# Redesigning a two-helix minibinder against a hydrogenase maturation protease

The target is a bacterial hydrogenase maturation protease, a member of the enzyme family that trims hydrogenase subunits as they mature. The binder is an 83-residue minibinder that meets it with two long helices. Every structure and ranking here is computed: the outcomes come from a model's own assessment of the interface, and no binding has been measured.

Target sequence: MERNGTQQGKIVLGLGNTLRGDDGIGIAATAELAKKFAGRAEFVCTEEMGFALLDYLSGYEEALIIDSICTTGGEAGEIHRFSLEDFPPRANGSAHYLGLPEAAQLAREMRIPFPANVHILGIEISQPFDISPSLSPELKEKLPAILENLESLLRELL

Starting binder sequence: MSEKEEEIKREKALLKRAIKLFFDDFESQIEEFMQDFKSIKNPDDIKYFKESFEKFKKRLERLIKLFEKLLKRFAELFEELIK

Predicted structure:
Amino acid sequence: MERNGTQQGKIVLGLGNTLRGDDGIGIAATAELAKKFAGRAEFVCTEEMGFALLDYLSGYEEALIIDSICTTGGEAGEIHRFSLEDFPPRANGSAHYLGLPEAAQLAREMRIPFPANVHILGIEISQPFDISPSLSPELKEKLPAILENLESLLRELL
Amino acid sequence: MSEKEEEIKREKALLKRAIKLFFDDFESQIEEFMQDFKSIKNPDDIKYFKESFEKFKKRLERLIKLFEKLLKRFAELFEELIK
Repeated sequence: MERNGTQQGKIVLGLGNTLRGDDGIGIAATAELAKKFAGRAEFVCTEEMGFALLDYLSGYEEALIIDSICTTGGEAGEIHRFSLEDFPPRANGSAHYLGLPEAAQLAREMRIPFPANVHILGIEISQPFDISPSLSPELKEKLPAILENLESLLRELL
Repeated sequence: MSEKEEEIKREKALLKRAIKLFFDDFESQIEEFMQDFKSIKNPDDIKYFKESFEKFKKRLERLIKLFEKLLKRFAELFEELIK
């Protein structure tokens, strides 16, 4: 049976700040996943955050967000999976999709197109942000395993 | 005209929420920029901080443009309600 329609209506949005070390992991991972999943979804990376993400998501039926997350007691490289409505209560307040649930509700009420489903994959990072253009050695070493796990999740979600 | 008055009240409440989101996002971007400032430990970090400022400006410009789009959408809806 052919896959149909979902490739044209889906976006995979990689978020991050590439000047803040491991905070660039969502962009790095999304760029790598795009190579394997071409044609299954629109792959976009941006350093925009919060409310501004509305412009990126408008017009798609489903969205998958790949970003960093810092939780109490989390291990670097761990992947957290949740919906936009299930925003984790102990997330670090610096997540780039923070404010997006309220923006989504506002968009629906103003009749601005917004995806029916938004899934979030948060990649655990260990430290508050340092100004640096590179991923930490620790995260670089874990990147292959992170990508393998993300690939498995994308095969399920796309 | 109570039904129309209720819709106008709802649309104004939506705009108020959009304004709050704009300022919450703006404050978050200031906080992120200030964190980059706090991360400066040696002279070589200053070039990354200058790049951080340029990115900060671009993010604010896009945030303002999004808000302008929402204001335009509100104006369109408001005009429809009063006619």

The target's site mixes greasy and charged surface. At its centre is F51, on a short helix with A52, L54 and D55. A second target helix offers L106 and M110, flanked by the acids E102 and E109. Loops supply N17, L19 and R20, the acids E47 and E48, M49, and a nonpolar patch around I131 and P133.

The starting binder answers in kind. On its helix 1, R17 pairs with the target's E102 and E109, L21 lies against F51 and L106, and E32 and D36 pair with R20. On its helix 2, L63, L66 and L70 cover F51, while K55, R62 and K69 face E47, E48 and D55. Each variant below is compared with the parent, the best-ranked design up to that point.

## N42E

What does a negative charge do in the loop between the binder's helices, where N42 sits? Almost nothing: the variant ranks level with the parent, which stays unchanged.

Neither N42 nor E42 has a steady contact with the target. The only difference nearby is that the binder's S39 no longer touches D130. A residue facing away from the target probably has little influence on the interface, whatever its charge.

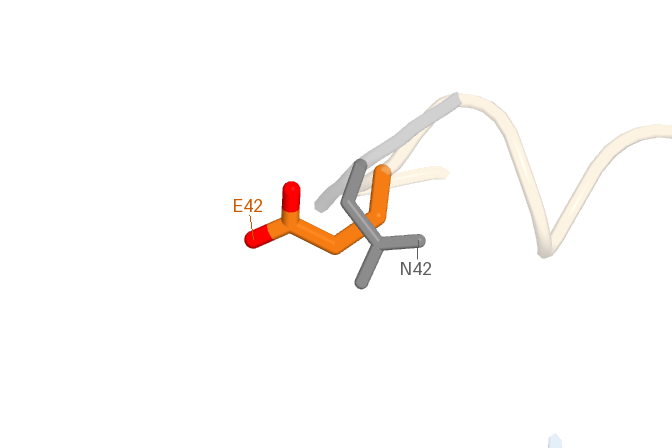
The N42E mutation in close-up, with the old side chain gray and the new one orange; no target residue (blue) is near enough to be drawn. Throughout, dashed lines are the polar contacts of just the one model drawn; the text counts only contacts that most of the models share.

## R17N, D25V and L63W

Suppose two charged residues on helix 1 become uncharged, R17N and D25V, while L63W enlarges a nonpolar residue on helix 2. Does the interface hold? It deteriorates, and the parent is kept.

R17 had salt bridges with the target's E102 and E109; N17 has no steady contact. D25 made a hydrogen bond to the backbone of F51 and lay against its side chain, whereas V25 touches M49 instead. W63 still covers F51, as L63 did. The loss of charge opposite two acids is a likely contributor, but the three mutations cannot be separated.

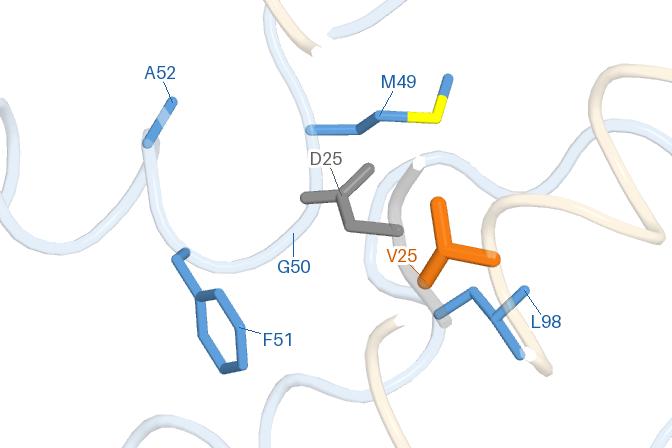
The D25V mutation in close-up, with the target's M49, G50, F51, A52 and L98.

## R62K

If R62 on helix 2 becomes lysine, keeping the positive charge on a different side chain, does the ranking move? Not noticeably. The variant is on a par with the parent, and R62 stays.

R62 pairs with the target's E48. K62 still touches E48 without a listed salt bridge, and it gains a hydrogen bond to Y56. Elsewhere, R10 and E32 gain hydrogen bonds to the backbone of E109 and to N17, while L63 loses its contact with F51. Lysine presumably serves here because it carries the same charge toward an acidic patch.

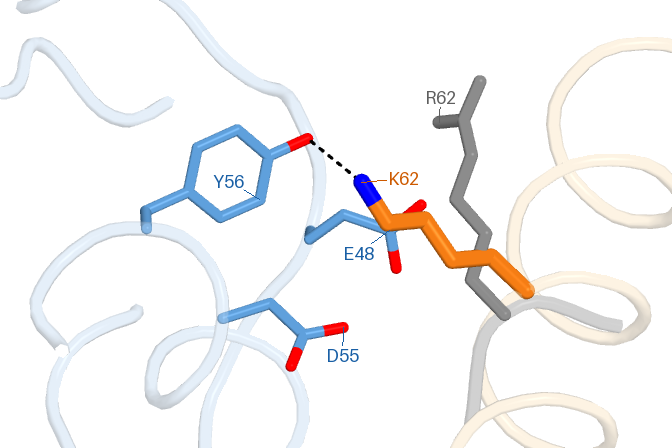
The R62K mutation in close-up, with the target's E48, D55 and Y56.

## A18L

A18 sits on helix 1, facing the target. What follows from replacing this small residue with leucine? The modelled interface improves. A18L is carried forward, and the parent now has L18.

A18 only grazed F51 and L106, while L18 lies firmly against L106. Contacts also appear from L21 to G99, from D25 to G50 and from L70 to L54. Because this mutation was made alone, the gain belongs to it. The likely reason is size: leucine offers more nonpolar surface to a nonpolar neighbour.

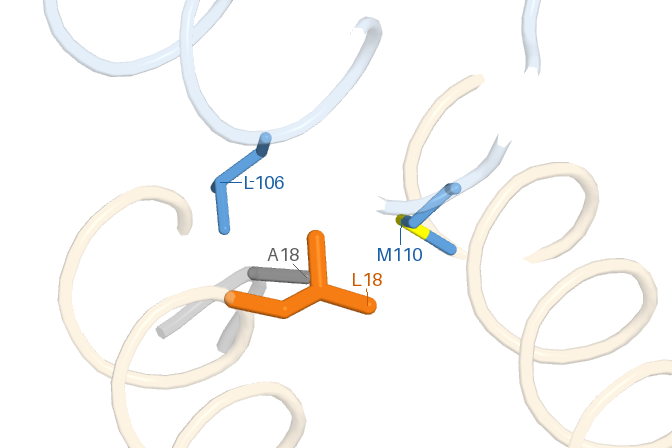
The A18L mutation in close-up, with the target's L106 and M110.

## L18Y, R62A and L66A

Could an aromatic ring do still better at position 18? Here L18Y comes with R62A and L66A, which both shorten side chains on helix 2. The combination ranks worse, so L18, R62 and L66 remain.

Y18 looks well placed, touching F51, L106 and M110 and forming hydrogen bonds to the backbone of L106 and A107. A62, however, has no charge to pair with E48, and A66 keeps F51 but loses A52. The two truncations may outweigh what tyrosine adds, though this variant cannot show whether Y18 itself helps or hurts.

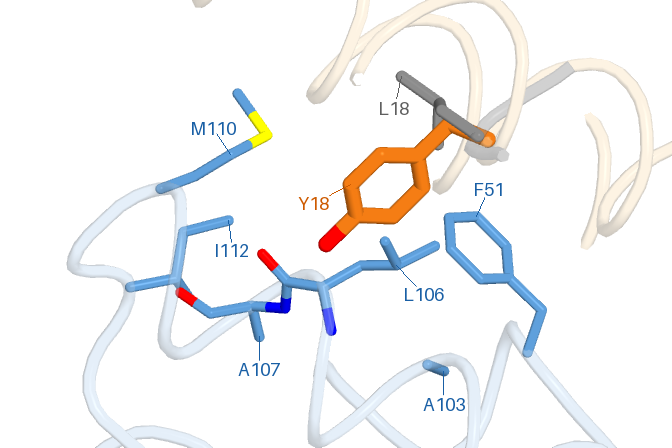
The L18Y mutation in close-up, with the target's F51, A103, L106, A107, M110 and I112.

## R17V, E51R and L66Y

What if R17V removes a charge from helix 1, while E51R reverses one and L66Y adds a ring on helix 2? This variant also falls behind the parent, which is retained.

V17 loses both salt bridges, to E102 and E109, and merely brushes L106. R51 still contacts L19, just as E51 did. Y66 gains ground, reaching L54 and D55 as well as F51 and A52. Since the contacts at 66 grow while the ranking drops, the missing charge at 17 is a plausible cause, but not an isolated one.

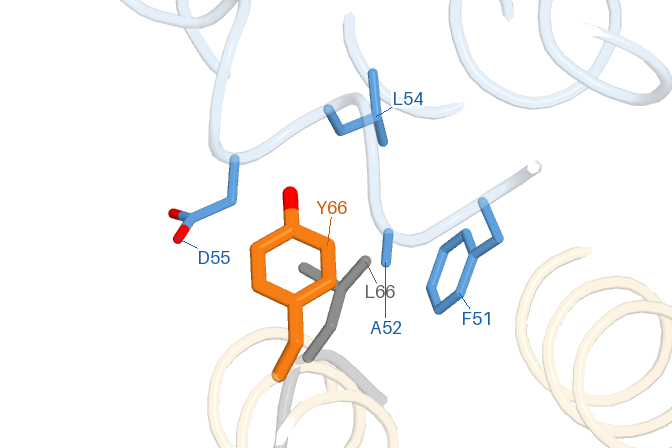
The L66Y mutation in close-up, with the target's F51, A52, L54 and D55.

## F67Y, R73Y and L77M

Toward the end of helix 2, three residues change together: F67Y, R73Y and L77M. Can this stretch absorb them? The modelled interface deteriorates sharply, and none of the three is kept.

R73 made a hydrogen bond to the backbone of M110 and touched M110 and I112; Y73 keeps only the contact with M110. L77 rested on M110, but M77 has no steady partner. F67 had a marginal contact with F51, and Y67 has none. On helix 1, R17 loses its pairing with E102 and L14 its contact with L106. The loss of contacts around M110 fits the result, without showing which mutation matters most.

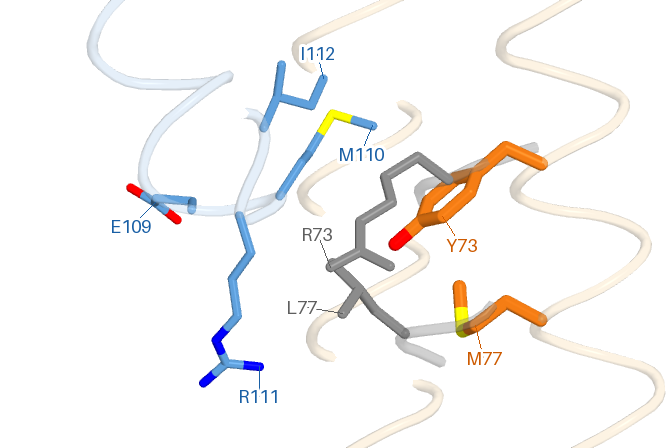
The R73Y and L77M mutations in close-up, with the target's E109, M110, R111 and I112.

## L63H, K65E and L66V

Again three neighbours on helix 2 change: L63H brings in a polar ring, K65E reverses a charge, and L66V trims a nonpolar side chain. Is the parent still ahead? No, the variant ranks better. All three mutations are carried forward, so the parent now has L18, H63, E65 and V66.

H63 holds on to F51. V66 keeps F51 and A52 and also touches D55. Position 65 has no steady target contact before or after. The new hydrogen bonds are on helix 1, from Q29 to the backbone of M49 and from E32 and D36 to N17. These may contribute to the gain, but the contacts don't say which of the three mutations is responsible.

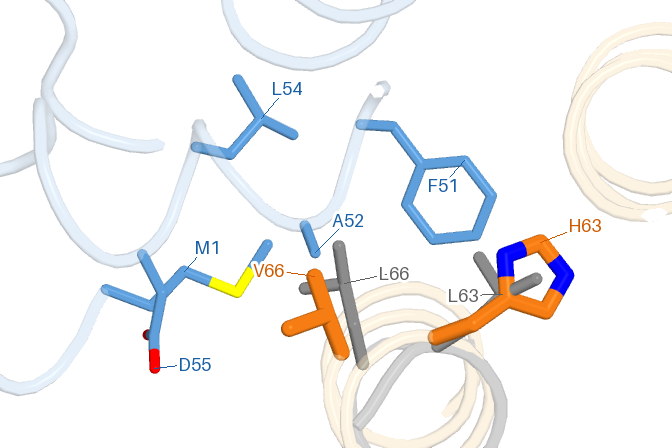
The L66V and L63H mutations in close-up, with the target's M1, F51, A52, L54 and D55.

## F22Y, K55N and F67Q

How does the new parent take F22Y on helix 1 together with K55N and F67Q on helix 2? Badly: it ranks far worse, and the parent stands.

K55 had a salt bridge with E47, a hydrogen bond to T18 and a contact with L19. N55 is left with E47 alone, through a hydrogen bond. F67 lay against F51, and Q67 has no steady contact. Y22 does touch F51 more fully than F22 did. Losing a charge opposite E47 and an aromatic ring beside F51 would both be expected to cost something, in proportions this variant leaves open.

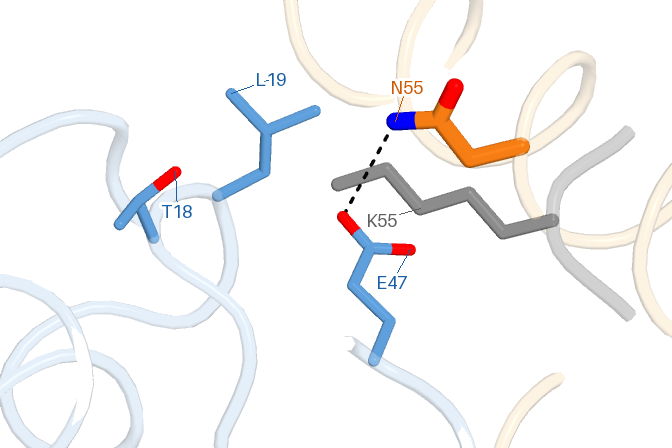
The K55N mutation in close-up, with the target's T18, L19 and E47.

## R17W, R62S and R73L

Three arginines give way to uncharged residues: R17W, R62S and R73L. Can bulk or polarity stand in for their charge? Not in this combination, which ranks worse and leaves the parent in place.

W17 lies against Q105 and L106 but no longer pairs with E102 and E109. S62 keeps a hydrogen bond to E48 and loses the salt bridges with E48 and D55. L73 touches M110 and I112, without the hydrogen bond to the backbone of M110. The shared loss is positive charge near target acids, probably a real cost, though it can't be assigned to one position.

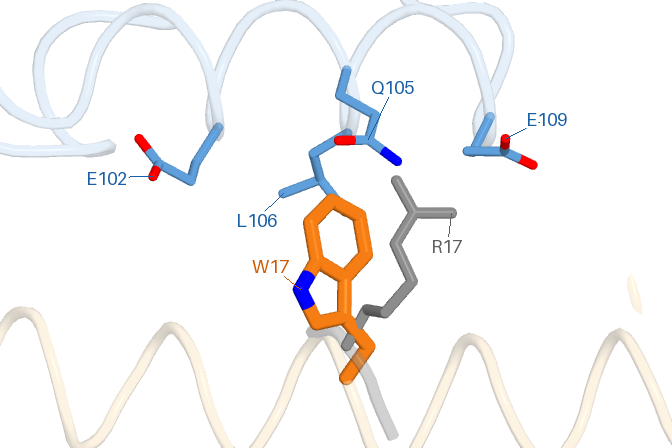
The R17W mutation in close-up, with the target's E102, Q105, L106 and E109.

## R17L, K55Q and F67W

What if R17L trades charge for nonpolar surface, K55Q keeps length but drops charge, and F67W enlarges a ring? The modelled interface deteriorates again, and the parent is unchanged.

L17 touches E102, Q105 and L106 but cannot form a salt bridge. Q55 keeps L19 and a hydrogen bond to E47, losing T18 and the charge pairing. W67 still covers F51. A new salt bridge between the binder's E80 and the target's R111 does not rescue the ranking. Neutral side chains opposite acids are the likeliest weakness.

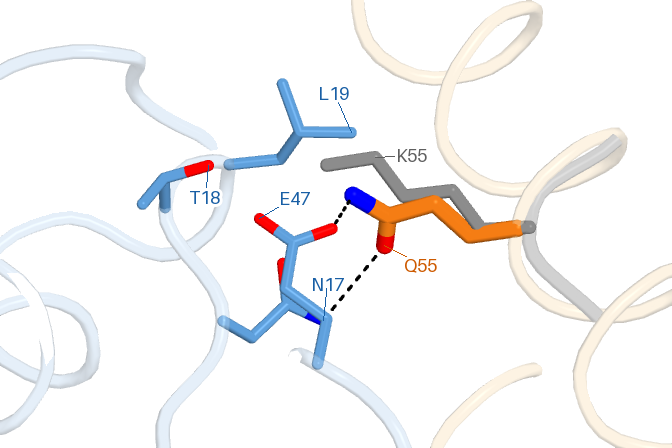
The K55Q mutation in close-up, with the target's N17, T18, L19 and E47.

## L21K

L21 sits in the middle of helix 1's contact face. Could a lysine there find a partner in the nearby acid E102? The variant ranks worse, so L21 stays.

K21 touches the same residues as L21, namely F51, E102, A103 and L106, and adds a hydrogen bond to the backbone of G99. No salt bridge with E102 is listed. Meanwhile L14 loses L106 and M110, and R17 loses its pairing with E102. This mutation stands alone, so the drop is its own. A charged group among largely nonpolar neighbours is probably the problem.

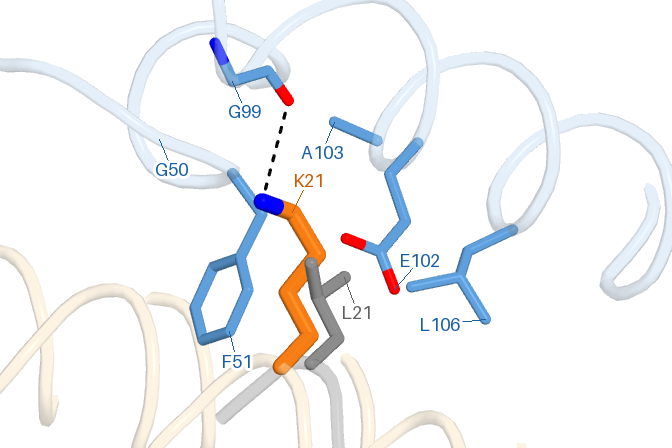
The L21K mutation in close-up, with the target's G50, F51, G99, E102, A103 and L106.

## R17A, E32Q and L70I

Next, two charges leave helix 1, through R17A and E32Q, and L70I reshapes a nonpolar residue on helix 2. How much does that matter? A great deal: the variant ranks far worse, and the parent is kept.

A17 retains only L106. Q32 still touches R20 and M49, but the salt bridge with R20 and the hydrogen bond to N17 are gone. I70 exchanges a contact with L54 for one with I112. Q29 and D36 lose hydrogen bonds too. Removing charge at both 17 and 32 likely accounts for much of the fall, though L70I cannot be excluded.

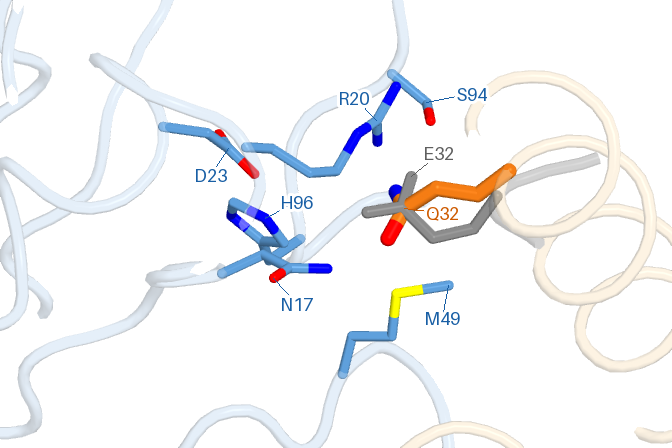
The E32Q mutation in close-up, with the target's N17, R20, D23, M49, S94 and H96.

## L14R, S28A and V66I

Does helix 1 gain from an extra positive charge, L14R, when S28A and V66I accompany it? The ranking barely stirs, and the parent remains as it was.

R14 keeps L14's contacts with L106, E109 and M110 and adds a salt bridge with E109. A28 skims M49, as S28 did, and I66 touches the same F51, A52 and D55 as V66. L21 loses L106. The new charge pairing may be offset by such losses; the contacts alone do not settle it.

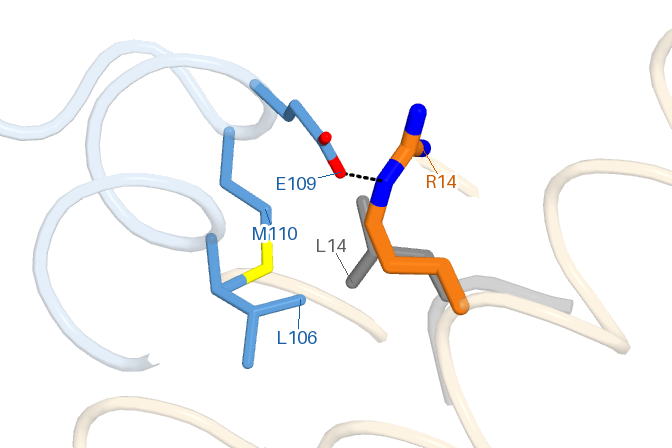
The L14R mutation in close-up, with the target's L106, E109 and M110.

## D36P

D36 lies near the end of helix 1. Proline has no charge and often disturbs helices, so what does it do here? The ranking is essentially unchanged, and D36 stays.

D36 had a salt bridge with R20 and a hydrogen bond to N17. P36 gives up both, resting on R20 and I131 instead. F37 gains I131, the backbone of E32 gains a hydrogen bond to R20, and S39 loses its contacts with F129 and I131. The new nonpolar contacts perhaps make up for the lost polar ones.

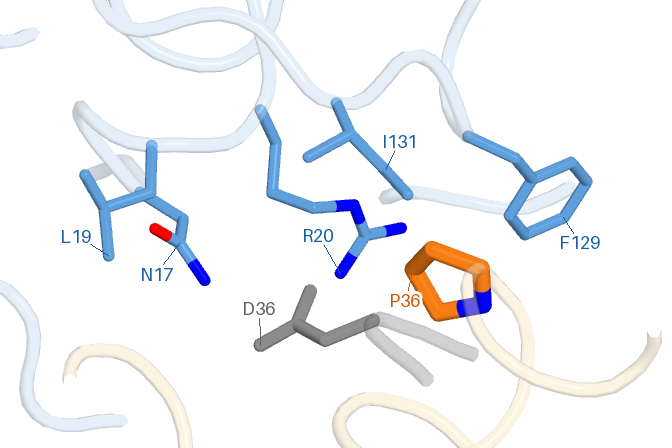
The D36P mutation in close-up, with the target's N17, L19, R20, F129 and I131.

## L21V, Q35A and V66H

Helix 1 takes L21V and Q35A, while V66H puts a polar ring on helix 2. Do the new polar possibilities pay? The variant ranks worse, and the parent holds.

V21 keeps F51 and E102 but loses A103 and L106. Position 35 only skirts R20 in either form. H66 gains hydrogen bonds to E48 and D55 while still touching F51 and A52. Valine's smaller nonpolar surface at 21 is a reasonable suspect, but H66 may share the blame despite its added contacts.

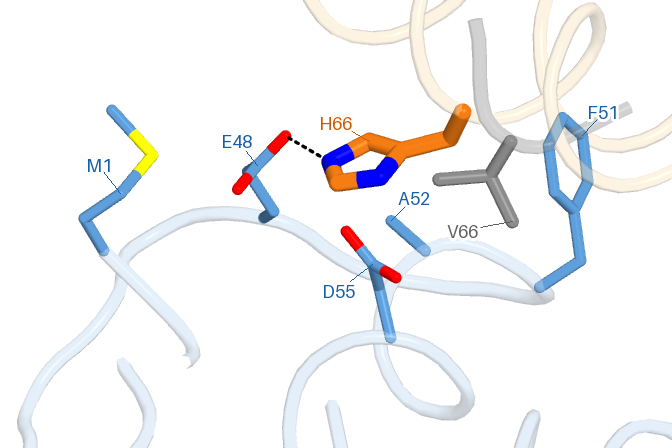
The V66H mutation in close-up, with the target's M1, E48, F51, A52 and D55.

## S52K, R62Y and V66M

Finally for helix 2, S52K adds a charge, R62Y replaces one with a ring, and V66M lengthens a nonpolar side chain. Does the surface accept them? It ranks far worse, and all three are dropped.

K52 does gain a hydrogen bond to N17 and a contact with L19. Y62 touches A52 and D55 but loses E48 and both salt bridges. M66 has no steady target contact, where V66 met F51, A52 and D55. The losses at 62 and 66 plausibly outweigh the gain at 52, in shares that remain unknown.

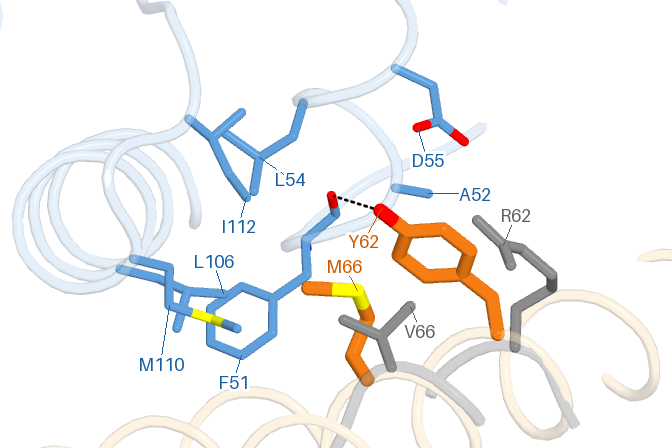
The R62Y and V66M mutations in close-up, with the old binder laid onto the new pose and the target's F51, A52, L54, D55, L106, M110 and I112.

## The best-ranked design

The best design is the parent that came through these comparisons: the starting binder with A18L, L63H, K65E and L66V. It ranks far better than the start.

Final binder sequence: MSEKEEEIKREKALLKRLIKLFFDDFESQIEEFMQDFKSIKNPDDIKYFKESFEKFKKRLERHIEVFEKLLKRFAELFEELIK

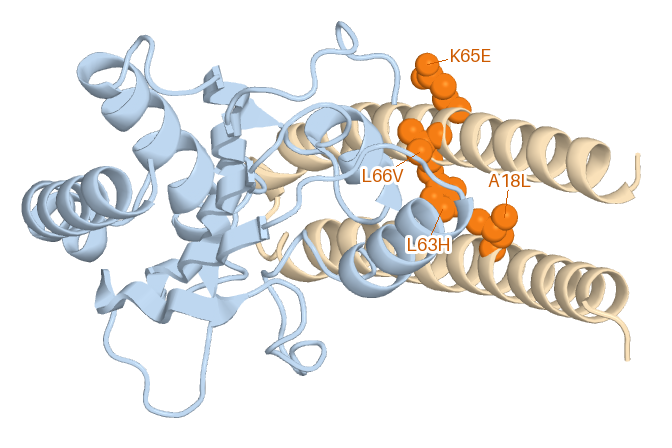
The whole final complex, with the target pale blue, the binder pale orange and the side chains that differ from the start shown as orange spheres.

## What this target wants from a binder

The predictions favor a nonpolar core bordered by well-placed charges. On helix 1, leucine suits positions 18 and 21, around L106 and F51. A18L improves the ranking alone and L21K worsens it alone; tyrosine at 18 and valine at 21 appear only in weaker combinations. Position 14 is more forgiving, since arginine there, in company, costs nothing visible.

On helix 2, position 66 seems to want a compact, branched nonpolar residue against F51 and A52. Valine came with an improvement and isoleucine with no change, while alanine, tyrosine, histidine and methionine all came with losses. Phenylalanine at 67 is the safest choice on the same, grouped, evidence. Histidine at 63 belongs to a better-ranked group, but its own share is unknown.

Around that core, positive side chains should face the target's acids: R17 toward E102 and E109, K55 toward E47, and arginine or lysine at 62 toward E48. Every uncharged replacement tried at these positions ranked worse, though always alongside other mutations. R73, which reaches the backbone of M110, also looks worth keeping. Negative charge belongs opposite R20, with E32 the stronger candidate, because D36 can become proline without a visible penalty.

What to avoid is a charge buried in the nonpolar centre, as in L21K, and neutral side chains opposite the acids. Added contacts are also no guarantee: several lower-ranked variants gained hydrogen bonds while losing charge or nonpolar fit elsewhere.